Our target is a G5P family DNA-binding protein from Vibrio.

Here is its sequence: MLVIEVAPEDVKVTTRIIPARGDNPARTVYDQTVLFRMGGRSIIESRLSHDSENDRLEAGLYTLDGSSYQINNFGGAELKKGYQQTIIPLKQAIAPFMNSLK

And here is the starting nanobody, numbered sequentially along the chain: EVQLVESGGGLVQPGGSLRLSCAASGFTIDDYRMAWFRQAPGKEREFVAESRKGRSPNYGASVVGRFTMSRDDSKNTVYLQMNSLRAEDTAVYYCAARDLSIFSDYFDYWGQGTLVTVSS

This is the structural model for those sequences.
Amino acid sequence: MLVIEVAPEDVKVTTRIIPARGDNPARTVYDQTVLFRMGGRSIIESRLSHDSENDRLEAGLYTLDGSSYQINNFGGAELKKGYQQTIIPLKQAIAPFMNSLK
Amino acid sequence: EVQLVESGGGLVQPGGSLRLSCAASGFTIDDYRMAWFRQAPGKEREFVAESRKGRSPNYGASVVGRFTMSRDDSKNTVYLQMNSLRAEDTAVYYCAARDLSIFSDYFDYWGQGTLVTVSS
Repeated sequence: MLVIEVAPEDVKVTTRIIPARGDNPARTVYDQTVLFRMGGRSIIESRLSHDSENDRLEAGLYTLDGSSYQINNFGGAELKKGYQQTIIPLKQAIAPFMNSLK
Repeated sequence: EVQLVESGGGLVQPGGSLRLSCAASGFTIDDYRMAWFRQAPGKEREFVAESRKGRSPNYGASVVGRFTMSRDDSKNTVYLQMNSLRAEDTAVYYCAARDLSIFSDYFDYWGQGTLVTVSS
């Protein structure tokens, strides 16, 4: 299971200016460091860019909601494109299944 | 060919309401971040609202609580409901689209704009 971790020190966001270009005004985006806990020994530090400070993740453990995956024409499970993926709290993701884990 | 066509602008009194529409053609809005911007005379273009499928909209600080953005996928159209209008809301309102399937931070498609005038 993919686990995404936001450490307490990583709740903060770093602002970054996207410069104006043509009809586009300058925009501020909000970068947040997260850890992707890939299976085995792999832990990858990555960056989430938010268009609003209100989109930042609180400290905790997260995963991808099942809606982030699709079944292809050959019956294989595959990840959707990044913009179609939804990060949810890990507790929320497992809560419906806790009774079935007995 | 990609096109964005705004409509619904006009003259309205302070405290009034107005609903803008942006009809998209040449693409489906599902894979796009749709946005509203506005530009008053002599001012820089200002972010108003944005929407992407499956997410709550985000709003500029000057309009939060008064404006509501929505989508109608069956009509390939986005809307901006503007309530409690003020004189400072007077501007040309632009619909814009950013393709989320490519790595770009910029809105590449823009409508021609629709004028909203808030005056007594």

All structures and changes in binding here come from computational prediction and scoring, with nothing measured at the bench.

We begin with two substitutions in the nanobody, R52H in CDR2 and F107P in CDR3, and computed binding goes down sharply. In the parent sequence, our best design at any given point, R52 hydrogen bonds to the backbone of target Y83. Binder F107 lies against target R27 and uses its own backbone to hydrogen bond to target N24. Histidine may lack arginine's reach, and proline has no amide hydrogen to donate, but the variant cannot be placed reliably and either change could be responsible. We keep neither.

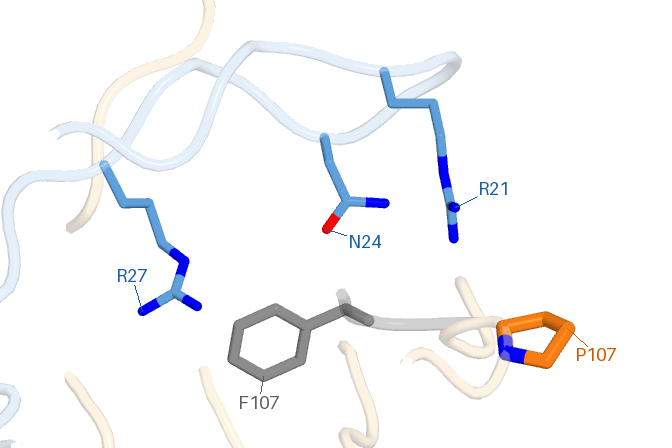
F107P overlaid on the parent's pose, with the old side chain in gray, the new one in orange, and target R21, N24 and R27 in blue. Only one of the repeated predictions is pictured each time, with dashes for its possible hydrogen bonds; the text goes by what most predictions agree on, which may be fewer bonds.

Next, D31E in CDR1 comes with L100A in CDR3, a pair that is expected to hurt. Both original residues touch target Y83, and D31 also hydrogen bonds to it. Lengthening one side chain while trimming the other might spoil the fit around that tyrosine, although the variant's position is too uncertain to tell. The parent sequence stays.

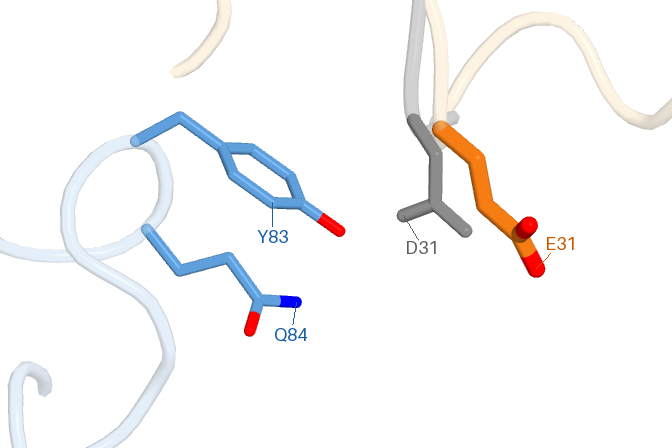
D31E superimposed on the parent's pose, beside target Y83 and Q84.

What about D31R together with D105H in CDR3? This variant is inferior by the score. Binder D31 has its contact with target Y83, while D105 rests on target I18 and makes a backbone hydrogen bond to target R27. Removing acidic groups may be unhelpful on a surface so rich in arginine, but we have no dependable structure and cannot separate the two effects. Both are dropped.

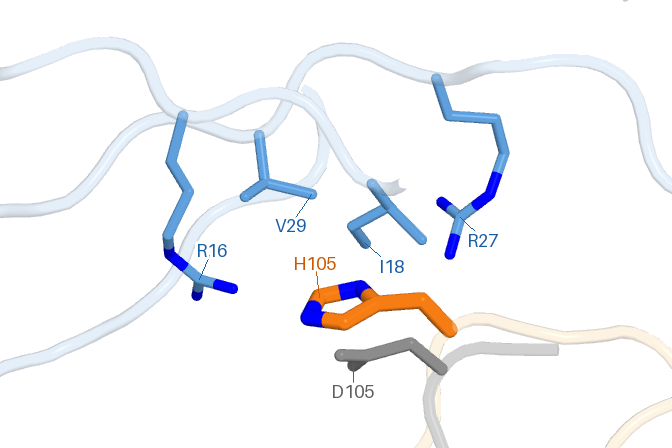
D105H laid onto the parent's pose, among target R16, I18, R27 and V29.

A single substitution in CDR3, S104D, is predicted to diminish binding. The serine has no consistent contact with the target, and the aspartate variant settles into no clear binding mode. The contacts leave this result unexplained, and we retain serine.

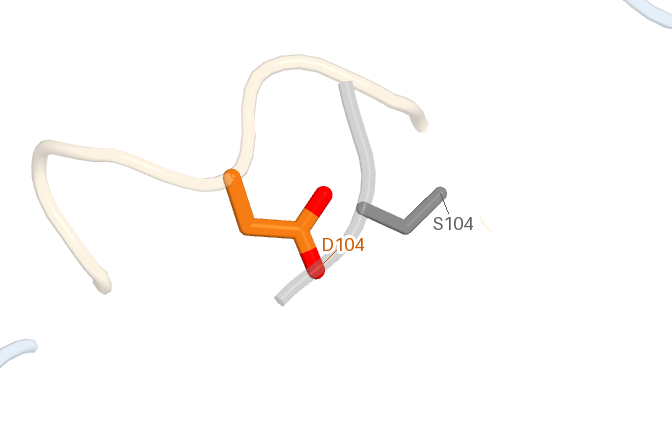
S104D, with no target residue near enough to be drawn.

One position earlier, F103Y is predicted to boost binding greatly. The phenylalanine has no lasting hold on the target, whereas tyrosine settles against the target loop at G82 and Y83. The surroundings shift too: binder L100 gains a backbone-to-backbone hydrogen bond with Y83, while binder D31 loses its hydrogen bond and packing there and S101 loses its packing. Perhaps the added hydroxyl makes the ring better suited to a partly exposed site, helping CDR3 sit closer. F103Y becomes part of the parent sequence.

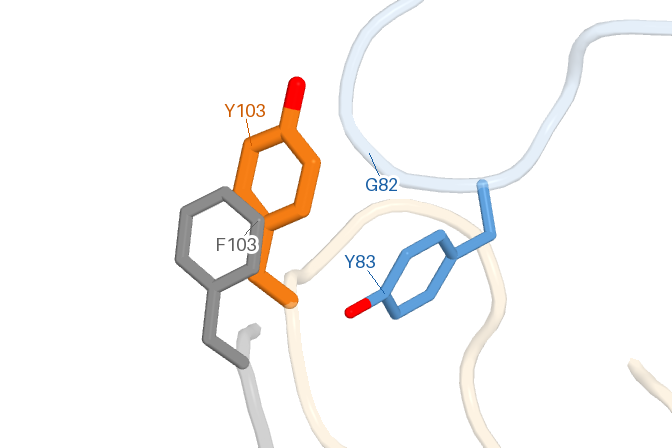
F103Y next to target G82 and Y83.

On that background, L100V with S101K is predicted to destabilize the complex severely. L100 engages target Y83 through both packing and its backbone, while S101 only grazes target K81, G82 and Q84. Valine is shorter than leucine, and lysine could bring a positive charge near K81. Either might matter, but the variant gives no trustworthy arrangement to inspect, and we set it aside.

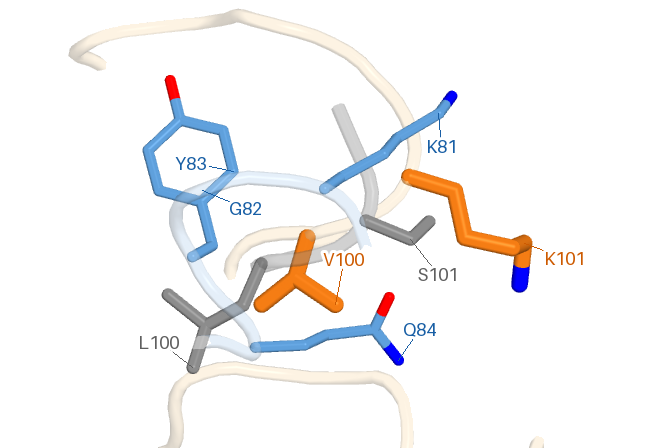
L100V and S101K alongside target K81, G82, Y83 and Q84.

Now take L100P alone: computed binding falls steeply. Proline removes the backbone amide hydrogen and restricts the loop's shape, just where leucine pairs its backbone with that of target Y83. It also gives up leucine's long nonpolar side chain. These are plausible causes only, since the new complex is poorly defined. Leucine remains.

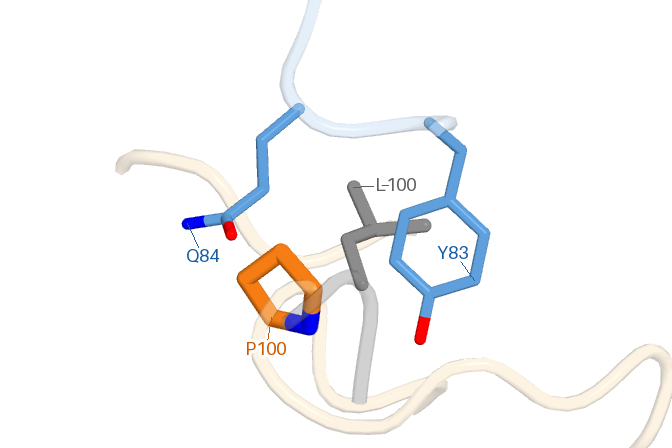
L100P near target Y83 and Q84.

S104D comes up again, now with Y103 beside it, and is expected to hurt a great deal. Serine only brushes target Y83, whereas aspartate forms a salt bridge with target R21, so the contacts do not account for the loss. Aspartate is disfavored here in both backgrounds, possibly because it disturbs the loop or is costly to strip of water. A new salt bridge need not improve a design, and we leave this one behind.

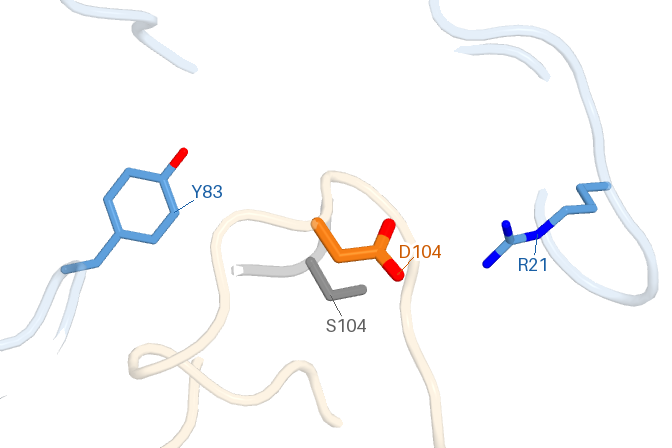
S104D with target R21 and Y83.

The next variant, F107H, is far inferior by the score. Phenylalanine lies against target R27, with its backbone bonded to target N24. Histidine could in principle keep that bond, but its smaller, more polar ring may be a poorer partner for the arginine. With no reliable placement of the variant, that remains an inference. We stay with F107.

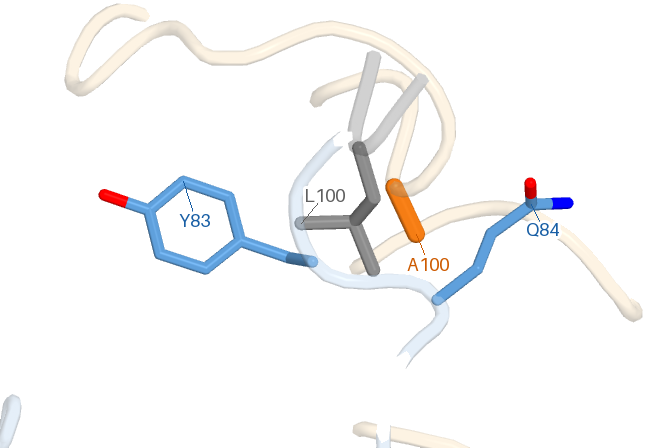
F107H mapped onto the parent's pose, with target N24 and R27.

L100A, this time by itself, is predicted to diminish binding substantially. Alanine still touches target Y83, keeps the backbone hydrogen bond to it, and adds one to the backbone of target Q84. An unfavorable approach between binder E50 and target D55 even disappears. Those contacts do not explain the drop, though a methyl group presumably covers much less of the tyrosine than leucine does. The parent sequence is unchanged.

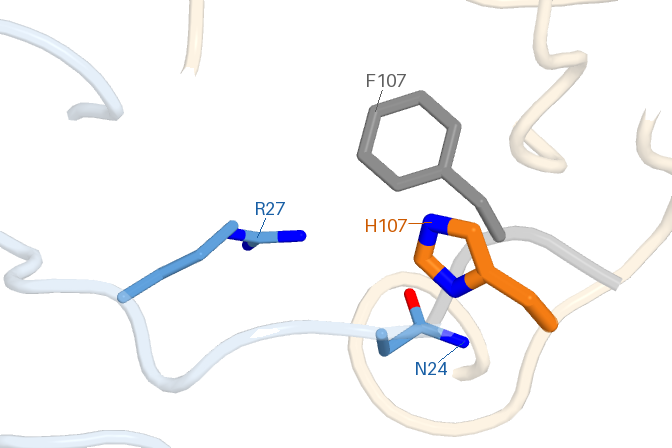
L100A beside target Y83 and Q84.

With L100I, computed binding goes down markedly. Isoleucine matches leucine in size and is similarly nonpolar, yet the variant finds no convincing position on the target. Because isoleucine branches right next to the backbone, it may interfere with the packing and backbone pairing that leucine achieves at target Y83. Shape seems to matter as well as bulk, so we keep leucine.

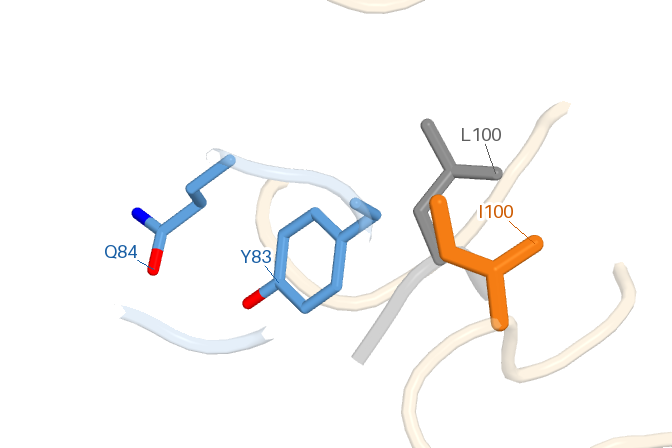
L100I shown with target Y83 and Q84.

At the neighboring position, S101R is predicted to destabilize the complex. Where serine skims target K81, G82 and Q84, arginine leans on target Y83, and binder D31 regains contact with that ring. However, binder Y103 comes away from G82 and Y83, and the L100 backbone hydrogen bond is lost. Arginine appears to displace the very interactions that arrived with F103Y, and it is not carried forward.

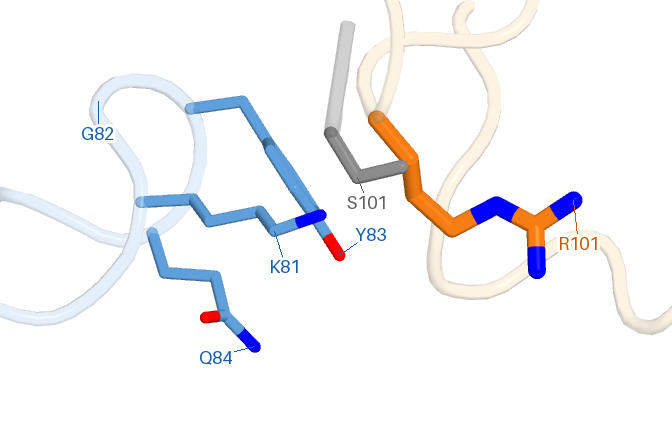
S101R among target K81, G82, Y83 and Q84.

Combining L100I with Y106L is expected to hurt badly. In the parent, Y106 of CDR3 nestles among target I18, R21 and N24 and hydrogen bonds to the backbone of target P19. Leucine offers neither its ring nor its hydroxyl. Still, the variant's geometry is uncertain, and L100I alone already carries a large penalty, so we cannot tell what Y106L costs. We discard both.

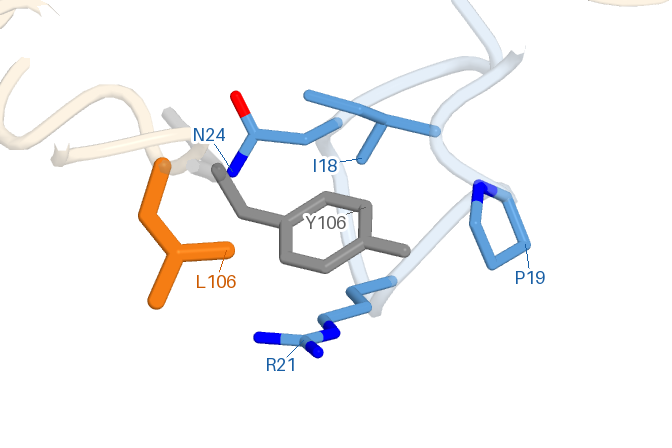
Y106L with target I18, P19, R21 and N24.

Also in CDR3, I102T is inferior by the score. Isoleucine makes only glancing contact with target G82 and Y83, and threonine makes none that persists. Such light contact explains little, though the larger nonpolar side chain might help organize the loop. Isoleucine stays.

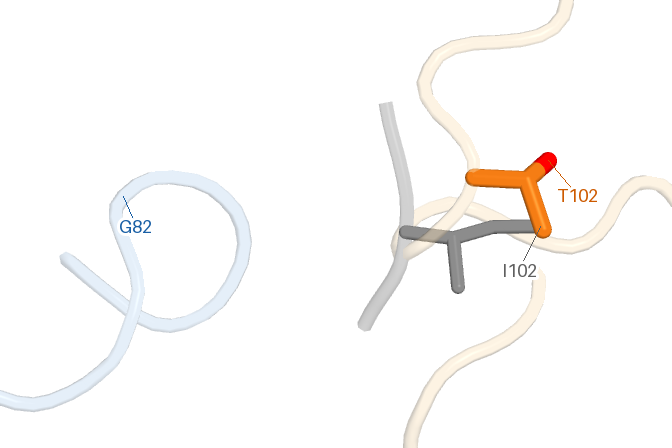
I102T near target G82.

Now pair R33L in CDR1 with D105F in CDR3, and computed binding goes up. Position 33 gives up its salt bridge and packing with target D51, which leucine scarcely reaches. Position 105 loses its backbone hydrogen bond to target R27, but phenylalanine keeps contact with target I18 and extends across V29, S49 and Y83. Binder E50 also gains a salt bridge with R27. An aromatic ring plausibly suits this largely nonpolar patch better than a carboxylate, although the gain belongs to the pair. Both substitutions enter the parent sequence.

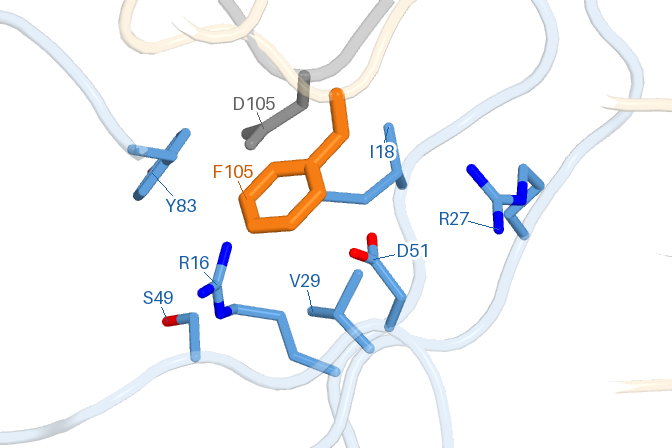
D105F amid target R16, I18, R27, V29, S49, D51 and Y83.

From there, F105I is predicted to diminish binding. Isoleucine holds on to target I18 and restores the backbone hydrogen bond to target R27, but no longer reaches V29, S49 or Y83. The salt bridge from binder E50 to R27 disappears, as does the hydrogen bond from binder Y106 to target P19. This suggests that the patch needs the ring's breadth as well as its nonpolar character. We retain phenylalanine.

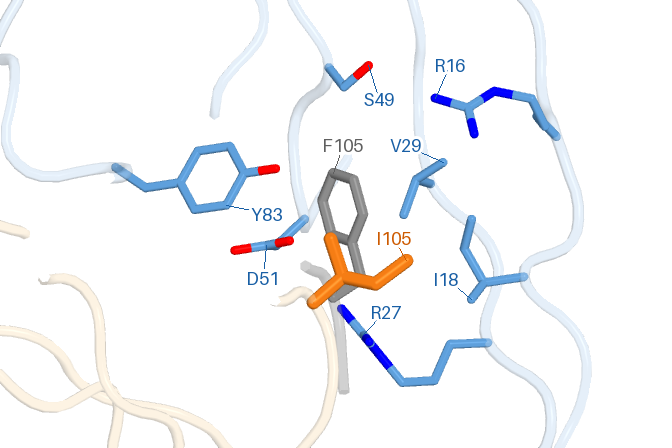
F105I with target R16, I18, R27, V29, S49, D51 and Y83.

R98S and L100V, both in CDR3, are together predicted to destabilize the complex strongly. R98 sits near the like charge of target R27 but forms a salt bridge with target D51, and serine would remove attraction and repulsion alike. Valine puts a shorter, beta-branched residue where leucine meets target Y83. No credible pose emerges and the effects cannot be separated, so neither is adopted.

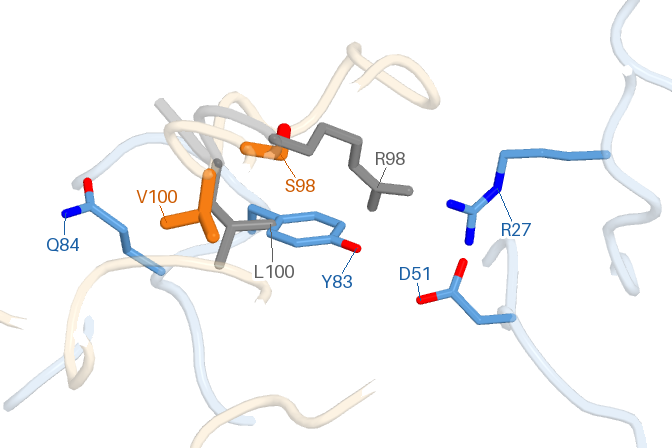
R98S and L100V with target R27, D51, Y83 and Q84.

In CDR2, R52P is far inferior by the score. Arginine hydrogen bonds to the backbone of target Y83, which proline's side chain cannot do, and proline may also distort the binder's own backbone. The variant's placement is too doubtful to distinguish these explanations. Arginine stays.

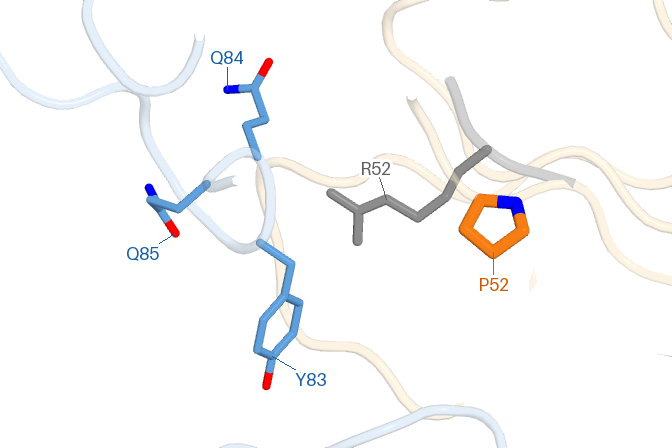
R52P overlaid on the parent's pose, near target Y83, Q84 and Q85.

The best design overall therefore carries R33L, F103Y and D105F. It is predicted to bind far better than the starting nanobody, with moderate confidence in the modelled interface.

Here is its sequence: EVQLVESGGGLVQPGGSLRLSCAASGFTIDDYLMAWFRQAPGKEREFVAESRKGRSPNYGASVVGRFTMSRDDSKNTVYLQMNSLRAEDTAVYYCAARDLSIYSFYFDYWGQGTLVTVSS

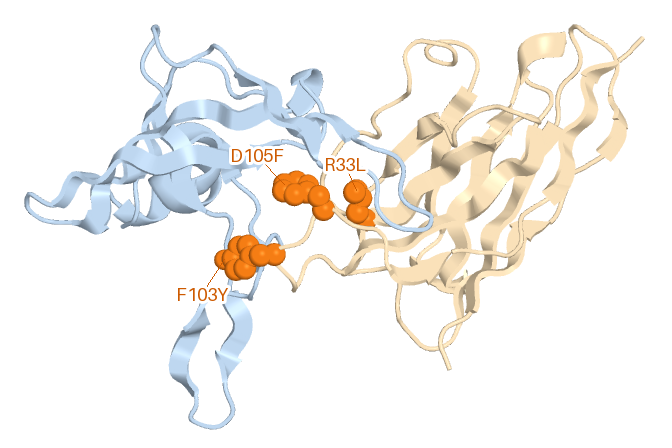
The whole final complex, with the target in pale blue, the binder in pale orange, and the side chains changed by R33L, F103Y and D105F as orange spheres.

So what does this target want from a binder? The predictions favor a CDR3 that fits closely around target Y83. That means leucine at binder position 100, with its backbone paired to Y83, tyrosine at 103 against target G82 and Y83, and phenylalanine at 105 spanning target I18, V29, S49 and Y83, accompanied here by leucine at 33. A small serine suits position 101, where in the final model it bonds backbone to backbone with target G82 and touches Q84.

Along the target stretch from I18 to R27, the favored design presents aromatic Y106 and F107, supported by framework F37, R45 and W110. Its polar links include binder R52 to the Y83 backbone, R98 to target D51, E50 to target R27 and N58 to target D55. Among these residues, only F107 and R52 are tested individually, so the case for the others rests mainly on modelled contacts.

The predictions argue against smaller or beta-branched residues at binder position 100, proline at 52 or 100, arginine at 101, threonine at 102, aspartate at 104, isoleucine at 105 and histidine at 107. Above all, they favor well-fitted aromatic and nonpolar packing around Y83, and an extra hydrogen bond or salt bridge is no guarantee of better computed binding.